# Nanobody replacements against a bacterial nucleotidyltransferase

The target is a bacterial nucleotidyltransferase, possibly a single domain of it.

Target sequence: MAGDQPSPLDTASAQVLRELAVRYGVRDIRVFGSRSRGDARPDSDLDLLVRVDYERGVGRRLVRFCLEASRLLGLRVDVVTERSLDPTLHARILREARALP

Starting nanobody, numbered sequentially along its chain: EVQLVESGGGLVQTGDSLRLSCAASGSISGAILLAWFRQAPGKQRELVARVFGNGGIRYADFAKVRFTISRDTAKQTVYLQMSSLRPEDTAVYYCAVLRSGTTYWGQGTQVTVSS

This is the structural model for those sequences.
């Protein structure tokens, strides 16, 4: 079951995210939330866990990544890093996070 | 690097059809995404239709029945065929291309649909 779970995102959308990730310095993108659990609707938010290098301007780059991804994919994209995770949700999110297809 | 020029907009009546064109001055080979967006006065820019690098096509819900996106690879052009136009389709329509990590935008073409 775990190895045969449906992909949390279609491959075309994943490629858009990879392309934008290069521009904005975003790495190791994983999907969590309803899309990783398999109970998402087509209009469900896209929740992403990412890694970044913490340098000057990282906050602005993350905001730009999120806004552009949302616009190009046509759905709300929310982005978090491990540092930004609510401690009460941390273990659950890390456990459910799945790599882009 | 890539310049995009939209054309084909204008003033039309409810029920009319229009075809918008987006001509690229450079190669759009290797583009991850080709898309049409629109922005009505006072509204946020919204997605209308997309063609992905693999050829897949996706539409916004409001566009699924009435609009068709296509491309002519030889002419480096993307089209949006709009039919059964309504006043709520009044907007500036923008072409967008995602290539090499950059989203390029045209300057837009105005579509105005009168009742």
């Amino acid at each position: 079951m775990a190895g045969d779970q449906p992909s949390p995102l279609d491959t075309a959308s994943a490629q858009v995210l990879r392309e934008l990730a290069v521009r904005y310095g975003v790495r190791d993108i994983r999907v969590f939330g309803s899309r990783s659990r398999g109970d998402a609707r087509p209009d469900s938010d896209l929740d992403l866990l990412v890694r970044v290098d913490y340098e000057r301007g990282v906050g602005r780059r993350l905001v730009r990544f999120c806004l552009e991804a949302s616009r190009l994919l046509g759905l709300r994209v929310d982005v978090v890093t491990e540092r930004s995770l609510d401690p009460t949700l941390h273990a659950r999110i890390l456990r459910e996070a799945r790599a882009l297809p | 690097e890539v310049q995009l020029v939209e054309s084909g907009g204008g003033l039309v009546q409810t029920g009319d059809s229009l075809r918008l064109s987006c001509a690229a001055s450079g190669s759009i080979s290797g583009a991850i995404l080709l898309a049409w967006f629109r922005q009505a006065p006072g509204k946020q820019r919204e997605l209308v239709a997309r063609v992905f690098g693999n050829g897949g096509i996706r539409y916004a819900d409001f566009a699924k029945v009435r609009f068709t996106i296509s491309r002519d690879t030889a002419k480096q052009t993307v089209y949006l065929q709009m039919s059964s136009l309504r006043p709520e389709d009044t907007a500036v329509y923008y072409c967008a291309v995602l290539r090499s990590g950059t989203t390029y935008w045209g300057q837009g073409t105005q579509v105005t649909v009168s009742s």

All structures and outcomes here are computed predictions, not experimental measurements.

## Trial 1

Q: Binder Ile32, in CDR1, packs against target Gln15, Val16 and Glu19, while the backbone of Gly101, in CDR3, hydrogen-bonds to Glu19. Does a variant with Ile32Ala and Gly101Ser gain or lose predicted affinity relative to the starting design?

A: It gains predicted affinity and becomes the running best. Ala32 still touches Val16 and Glu19. Ser101 keeps the backbone bond, adds hydrogen bonds to Glu19's backbone and side chain, and packs against target Val22. These additions may help, but neither replacement can take the credit alone.

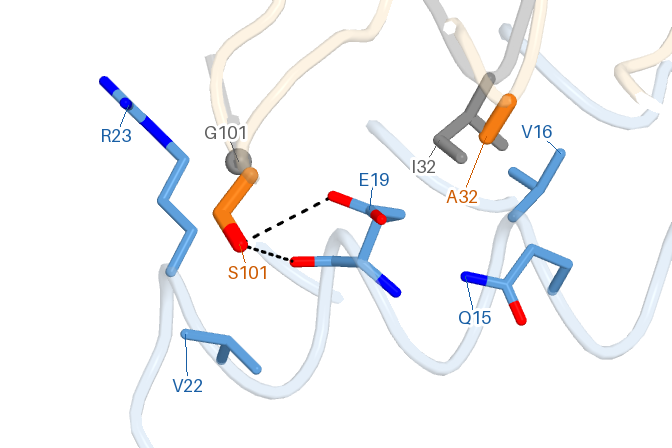
Ile32Ala and Gly101Ser near target Gln15, Val16, Glu19 and Val22, with old side chains gray, new ones orange and target residues blue. Throughout, dashed lines are the polar contacts of just the one model drawn; a bond that most other predictions lack is treated as absent in the text.

## Trial 2

Q: Binder Thr103, in CDR3, hydrogen-bonds to target Glu68. In what direction, if any, would Thr103Val move predicted binding?

A: Downward, so threonine stays. Valine only grazes target Leu20, Glu68 and Leu72. It has nearly threonine's shape but no hydroxyl, so the lost hydrogen bond is the likely cost.

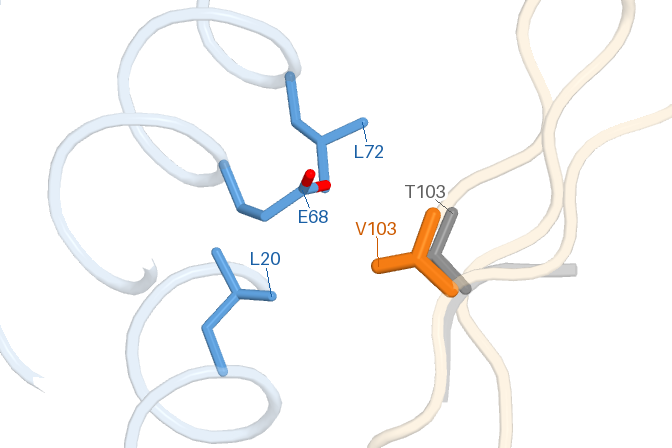
Thr103Val beside target Leu20, Glu68 and Leu72.

## Trial 3

Q: Binder Arg99, in CDR3, just brushes target Glu19. Does Arg99Leu reduce predicted binding?

A: No, it increases it, and Leu99 joins the running best. Leucine makes no lasting contact with the target, so the contacts do not explain the gain.

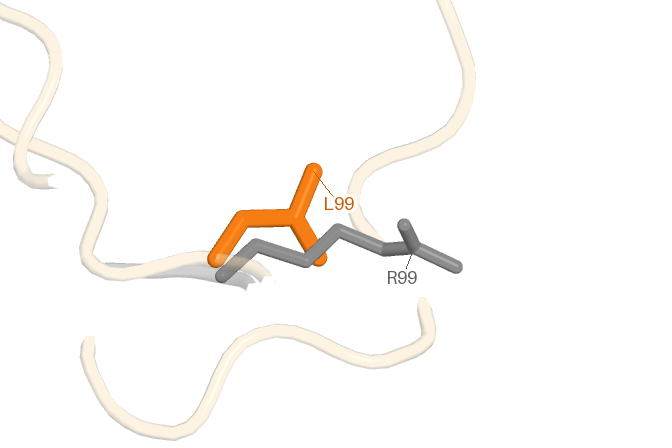
Arg99Leu, with no target residue close enough to be drawn.

## Trial 4

Q: In CDR3, binder Thr102 lightly touches target Arg23, and Thr103 bonds to target Glu68. Do Thr102Ser and Thr103Val together gain or lose predicted affinity relative to the running best?

A: They lose predicted affinity and are dropped. Ser102 remains in faint contact with Arg23, while Val103 skims target Leu20, Arg23, Glu68 and Leu72. The missing Glu68 bond could suffice, as in trial 2, leaving serine's own effect unknown.

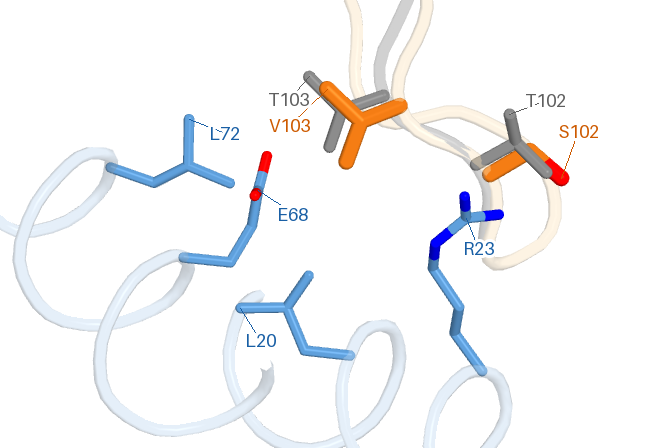
Thr102Ser and Thr103Val beside target Leu20, Arg23, Glu68 and Leu72.

## Trial 5

Q: Binder Leu33, in CDR1, rests against Leu72 on a target helix. Which way, if at all, would Leu33Phe move predicted binding?

A: Sharply downward, and leucine stays. The variant cannot be placed on the target with confidence. Both side chains are hydrophobic, so the larger, rigid ring probably does not fit.

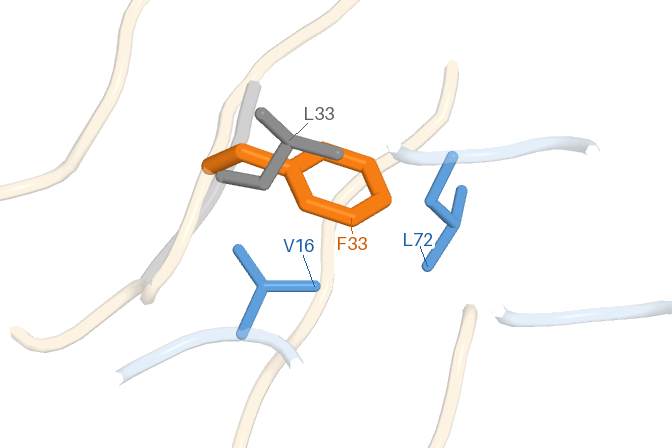
Leu33Phe laid onto the earlier design's pose, near target Val16 and Leu72.

## Trial 6

Q: Binder Phe52, in CDR2, packs against Ala12 and Val16 on a target helix. Does Phe52Leu reduce predicted binding?

A: No, it increases it, and Leu52 is carried forward. Leucine lies against target Ala12 and Ser13. Binder Ala32 and Leu33 gain packing on Val16, and Asn54 reaches Ala12. Meanwhile Ala32 leaves target Glu19, and binder Arg50 loses its bond to target Leu72's backbone and its packing on Leu73. A smaller hydrophobic side chain may let CDR1 and CDR2 settle better against the helix.

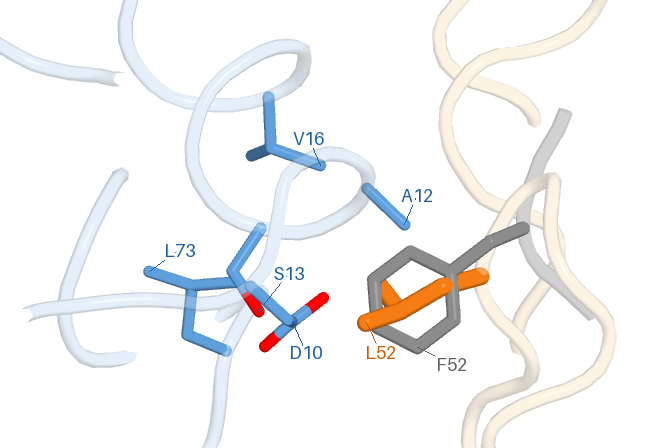
Phe52Leu beside target Ala12, Ser13, Val16 and Leu73.

## Trial 7

Q: Binder Arg58, in CDR2, hydrogen-bonds to the backbones of target Pro42 and Leu73 and packs against Gly74 and Leu75. Does Arg58Lys gain or lose predicted affinity?

A: It gains predicted affinity, and Lys58 enters the running best. Lysine packs against Gly74, in a target loop, and bonds to its backbone. The slimmer positive tip may suit this loop, though the reduced contacts offer no clear explanation.

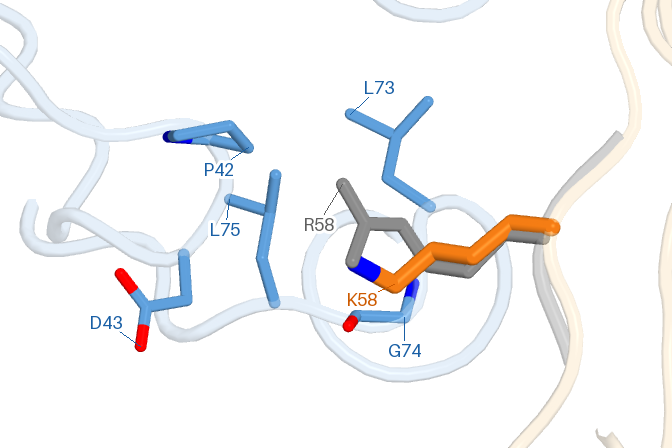
Arg58Lys beside target Pro42, Leu73, Gly74 and Leu75.

## Trial 8

Q: In CDR2, binder Leu52 touches target Ala12 and Ser13, and Asn54 touches Ala12. In what direction, if any, would Leu52Ser with Asn54Trp move predicted binding?

A: Far downward, and neither is kept. No reliable binding arrangement emerges. Serine removes hydrophobic surface and tryptophan adds considerable bulk, so either could be responsible.

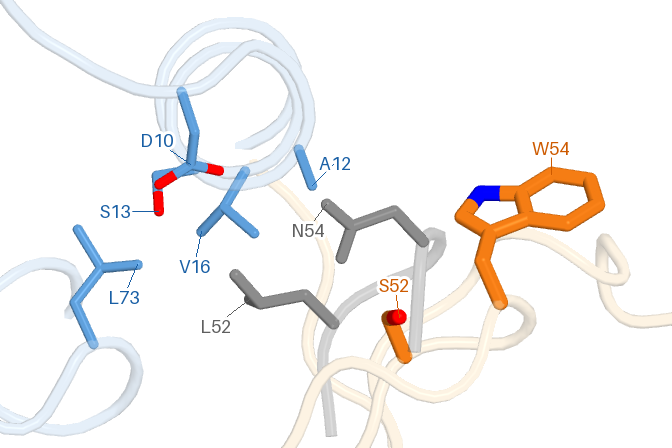
Leu52Ser and Asn54Trp laid onto the earlier design's pose, near target Ala12, Ser13 and Val16.

## Trial 9

Q: Binder Ser101 hydrogen-bonds through its backbone to target Glu19, also bonds to Glu19's backbone, and packs against Glu19 and Val22. Does Ser101Pro reduce predicted binding?

A: Yes, greatly, so serine stays. The modelled placement becomes uncertain. Proline has no backbone NH to donate and restricts the loop's shape, which probably disrupts the hold on Glu19.

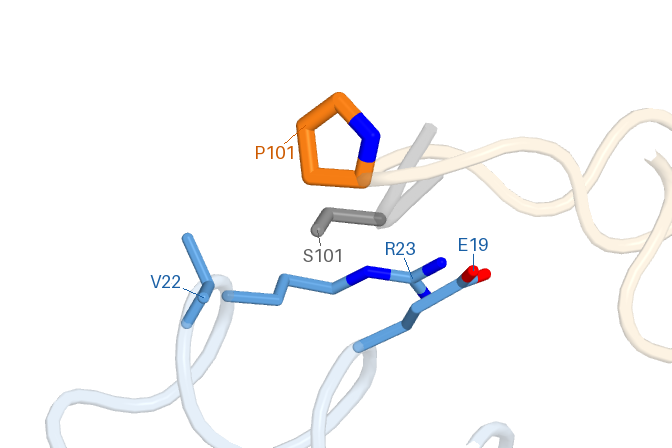
Ser101Pro beside target Glu19, Val22 and Arg23.

## Trial 10

Q: Binder Ser101 bonds to target Glu19 and lies against Val22. Does Ser101Thr gain or lose predicted affinity relative to the running best?

A: Neither, as predicted affinity is about the same, and serine is retained. Threonine keeps the packing and the bond from its own backbone. The bond to Glu19's backbone disappears, as does binder Lys58's bond to target Gly74. A small hydroxyl-bearing side chain seems acceptable even without those bonds.

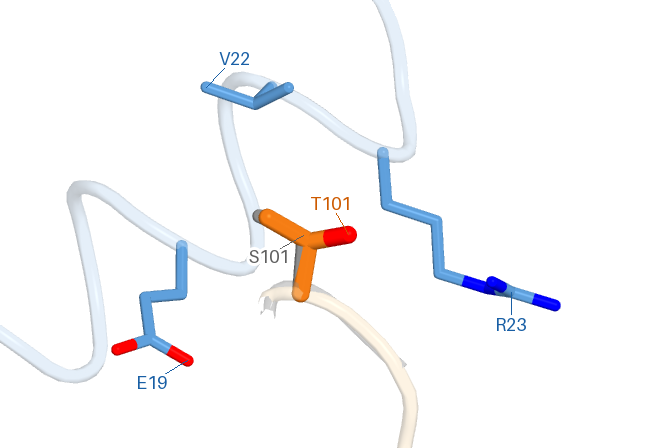
Ser101Thr beside target Glu19, Val22 and Arg23.

## Trial 11

Q: Binder Leu52 packs against target Ala12 and Ser13, and the backbone of Ser100, in CDR3, bonds to target Glu19. Which way, if at all, would Leu52Pro with Ser100Arg move predicted binding?

A: Steeply downward, and both are discarded. Pro52 touches only Ala12, and Arg100 merely grazes Glu19 despite their opposite charges. Binder Asn54 leaves Ala12, and Lys58 leaves target Gly74. Binder Ala32 gains packing on Glu19, Ser101 a bond to it, and Arg50 a bond to Ser13, without making up the loss. Either replacement could have disturbed its loop.

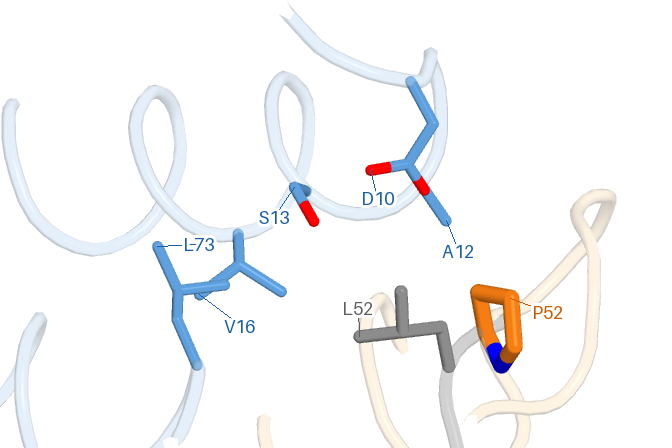
Leu52Pro beside target Ala12, Ser13 and Val16.

## Trial 12

Q: Binder Ala32 rests on target Val16, and Ser100 bonds through its backbone to target Glu19. Do Ala32Asn and Ser100His together reduce predicted binding?

A: Yes, by a large margin, so neither is adopted. Asn32 trades Val16 for target Gln15 and Glu19, hydrogen-bonding to the latter, while His100 hardly reaches Glu19. Binder Leu98 loses its packing on target Leu20, and Ser101 its packing on Glu19. The two larger residues may crowd this helix, but their effects cannot be separated.

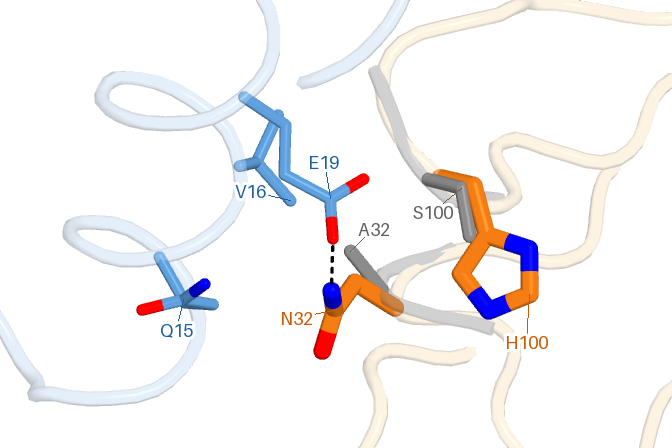
Ala32Asn and Ser100His beside target Gln15, Val16 and Glu19.

## Trial 13

Q: Binder Ser101 sits against target Glu19 and Val22, with hydrogen bonds to Glu19. Does Ser101Phe gain or lose predicted affinity?

A: It loses predicted affinity, and serine stays. Phenylalanine keeps the packing and its own backbone bond, but not the bond to Glu19's backbone. Threonine lost that bond without penalty, so a bulky nonpolar ring beside the glutamate is the likelier problem.

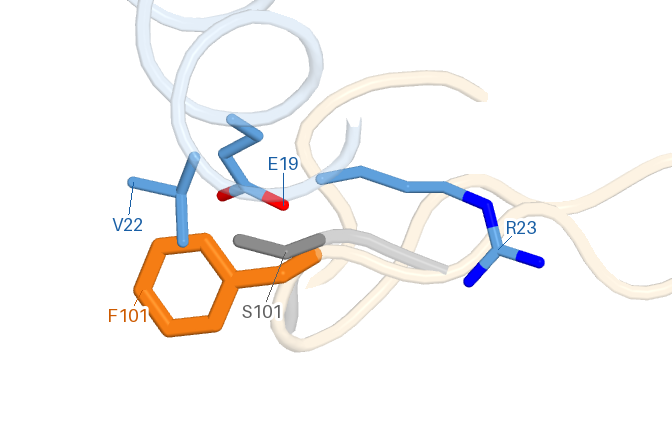
Ser101Phe beside target Glu19, Val22 and Arg23.

## Trial 14

Q: Binder Ser101 bonds to the acidic target residue Glu19 and touches Val22. In what direction, if any, would Ser101Arg move predicted binding?

A: Downward, leaving the running best unchanged. Arginine keeps its backbone bond and packs against both residues, but forms no salt bridge and no bond to Glu19's backbone. Binder Leu98 stops packing on Glu19, and Ser100 loses its bond to it. The long side chain probably unsettles its CDR3 neighbors.

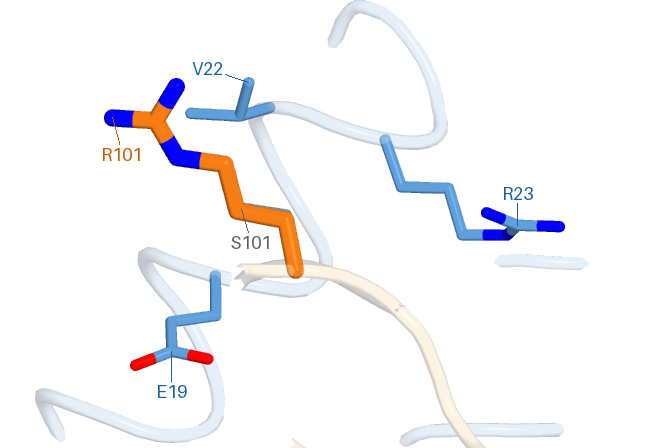
Ser101Arg beside target Glu19, Val22 and Arg23.

## Trial 15

Q: Binder Ala32 packs against target Val16. Does Ala32Thr reduce predicted binding?

A: Yes, it reduces it, and alanine stays. Threonine touches target Gln15, Val16 and Glu19 and hydrogen-bonds to Glu19, so added contacts are no guarantee of improvement. The position may simply prefer a small side chain, which would also fit the results with isoleucine and asparagine.

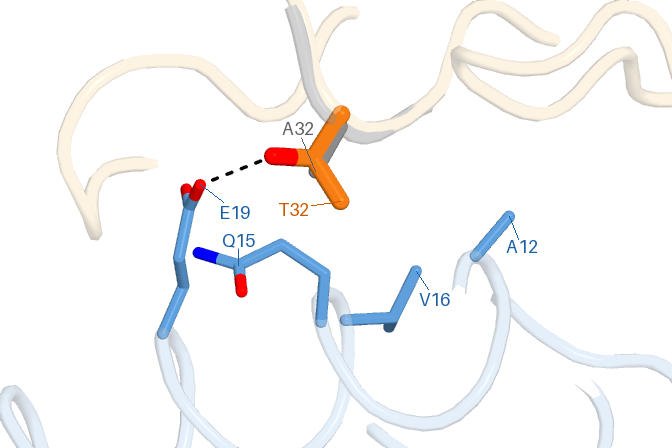
Ala32Thr beside target Gln15, Val16 and Glu19.

## Trial 16

Q: Binder Thr103 hydrogen-bonds to target Glu68. Does Thr103Tyr gain or lose predicted affinity relative to the running best?

A: It loses a great deal of predicted affinity and is dropped. Tyrosine still bonds to Glu68 and packs against target Arg23. Elsewhere, binder Leu33 leaves target Val16, framework Phe37 leaves target Leu72, and Lys58 loses its bond to target Gly74. New contacts link binder Ala32, Leu47 and Arg50 to target Gln15, Arg71 and Leu72, respectively. The longer side chain seems to shift the whole binder, so this position probably needs compactness as well as a hydroxyl.

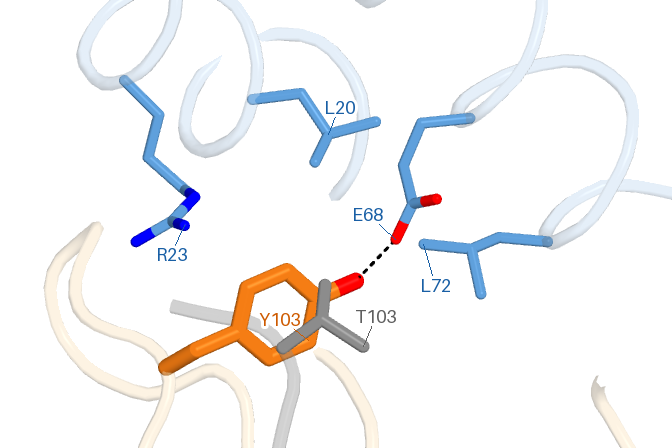
Thr103Tyr beside target Leu20, Arg23, Glu68 and Leu72.

## Trial 17

Q: Binder Leu52 lies against target Ala12 and Ser13. Which way, if at all, would Leu52Lys move predicted binding?

A: Far downward, so leucine remains. The model finds no convincing placement. Lysine probably brings a charge into a partly buried spot better suited to a hydrophobic side chain.

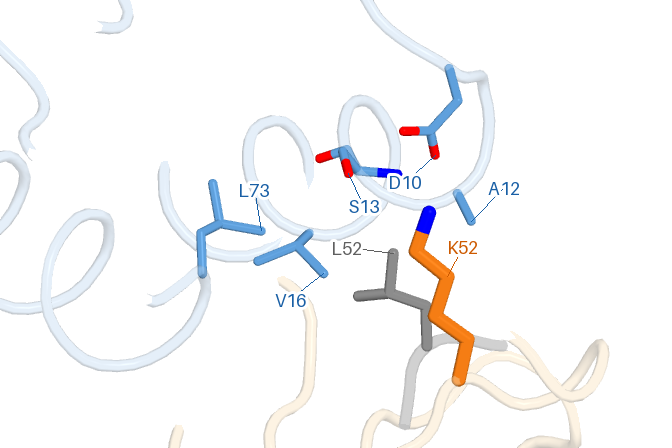
Leu52Lys laid onto the earlier design's pose, near target Asp10, Ala12, Ser13 and Val16.

## Trial 18

Q: Binder Leu52 covers target Ala12 and Ser13. Does Leu52Ser, on its own, reduce predicted binding?

A: Yes, severely, and it is not kept. How the variant would sit on the target is unresolved. Serine is probably too small and polar to replace leucine's packing. This replacement could account for trial 8 by itself, so the effect of Asn54Trp remains unknown.

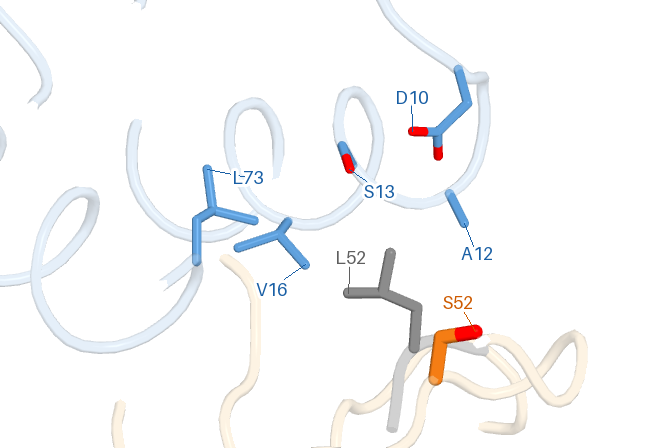
Leu52Ser laid onto the earlier design's pose, near target Ala12, Ser13 and Val16.

## Trial 19

Q: The backbone of binder Ser100 hydrogen-bonds to target Glu19. Does Ser100Val gain or lose predicted affinity?

A: Predicted affinity falls sharply, and serine stays. No dependable arrangement of the complex is found. Although the contact uses the backbone, the loop may need a small side chain to position it. That would also fit the loss of this bond in the arginine and histidine variants.

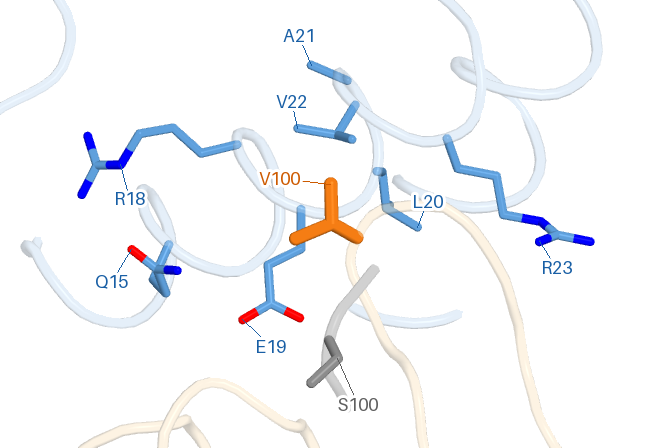
Ser100Val laid onto the earlier design's pose, near target Gln15, Glu19, Val22 and Arg23.

## The resulting design

The overall best is the design from trial 7, carrying Ile32Ala, Phe52Leu, Arg58Lys, Arg99Leu and Gly101Ser. It is predicted to bind far better than the starting nanobody, and its interface is modelled with confidence.

Final sequence: EVQLVESGGGLVQTGDSLRLSCAASGSISGAALLAWFRQAPGKQRELVARVLGNGGIKYADFAKVRFTISRDTAKQTVYLQMSSLRPEDTAVYYCAVLLSSTTYWGQGTQVTVSS

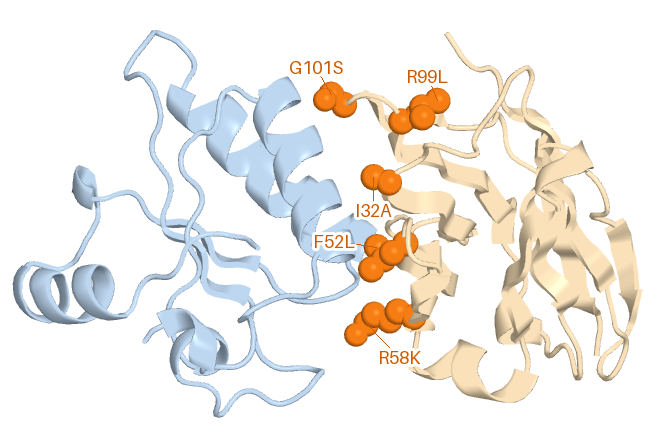
The whole final complex, with the target pale blue, the binder pale orange and the side chains that differ from the start as orange spheres.

## What this target wants from a binder

The predictions favor compact side chains against two helical stretches of the target, Ala12 to Arg23 and Glu68 to Leu73.

Hydrophobic packing comes from binder Leu33 on target Val16 and Leu72, Phe37 on Arg71 and Leu72, Leu52 on Ala12 and Ser13, and Leu98 on Val16, Glu19 and Leu20. Phe37 and Leu98 were never varied, so their preferences are untested. Binder position 32 favors alanine against target Val16.

For polar contacts, the predictions favor serine at binder position 100 and serine or threonine at 101, both bonding to target Glu19, with threonine at 103 for target Glu68. Lysine does better than arginine at 58, beside target Gly74. Leucine does better than arginine at 99, without lasting target contact.

The predictions argue against aromatic rings at binder positions 33, 101 and 103, serine or lysine at 52, threonine at 32, valine at 100 or 103, and proline or arginine at 101. On this surface, they favor a close fit over an extra hydrogen bond or an opposite charge.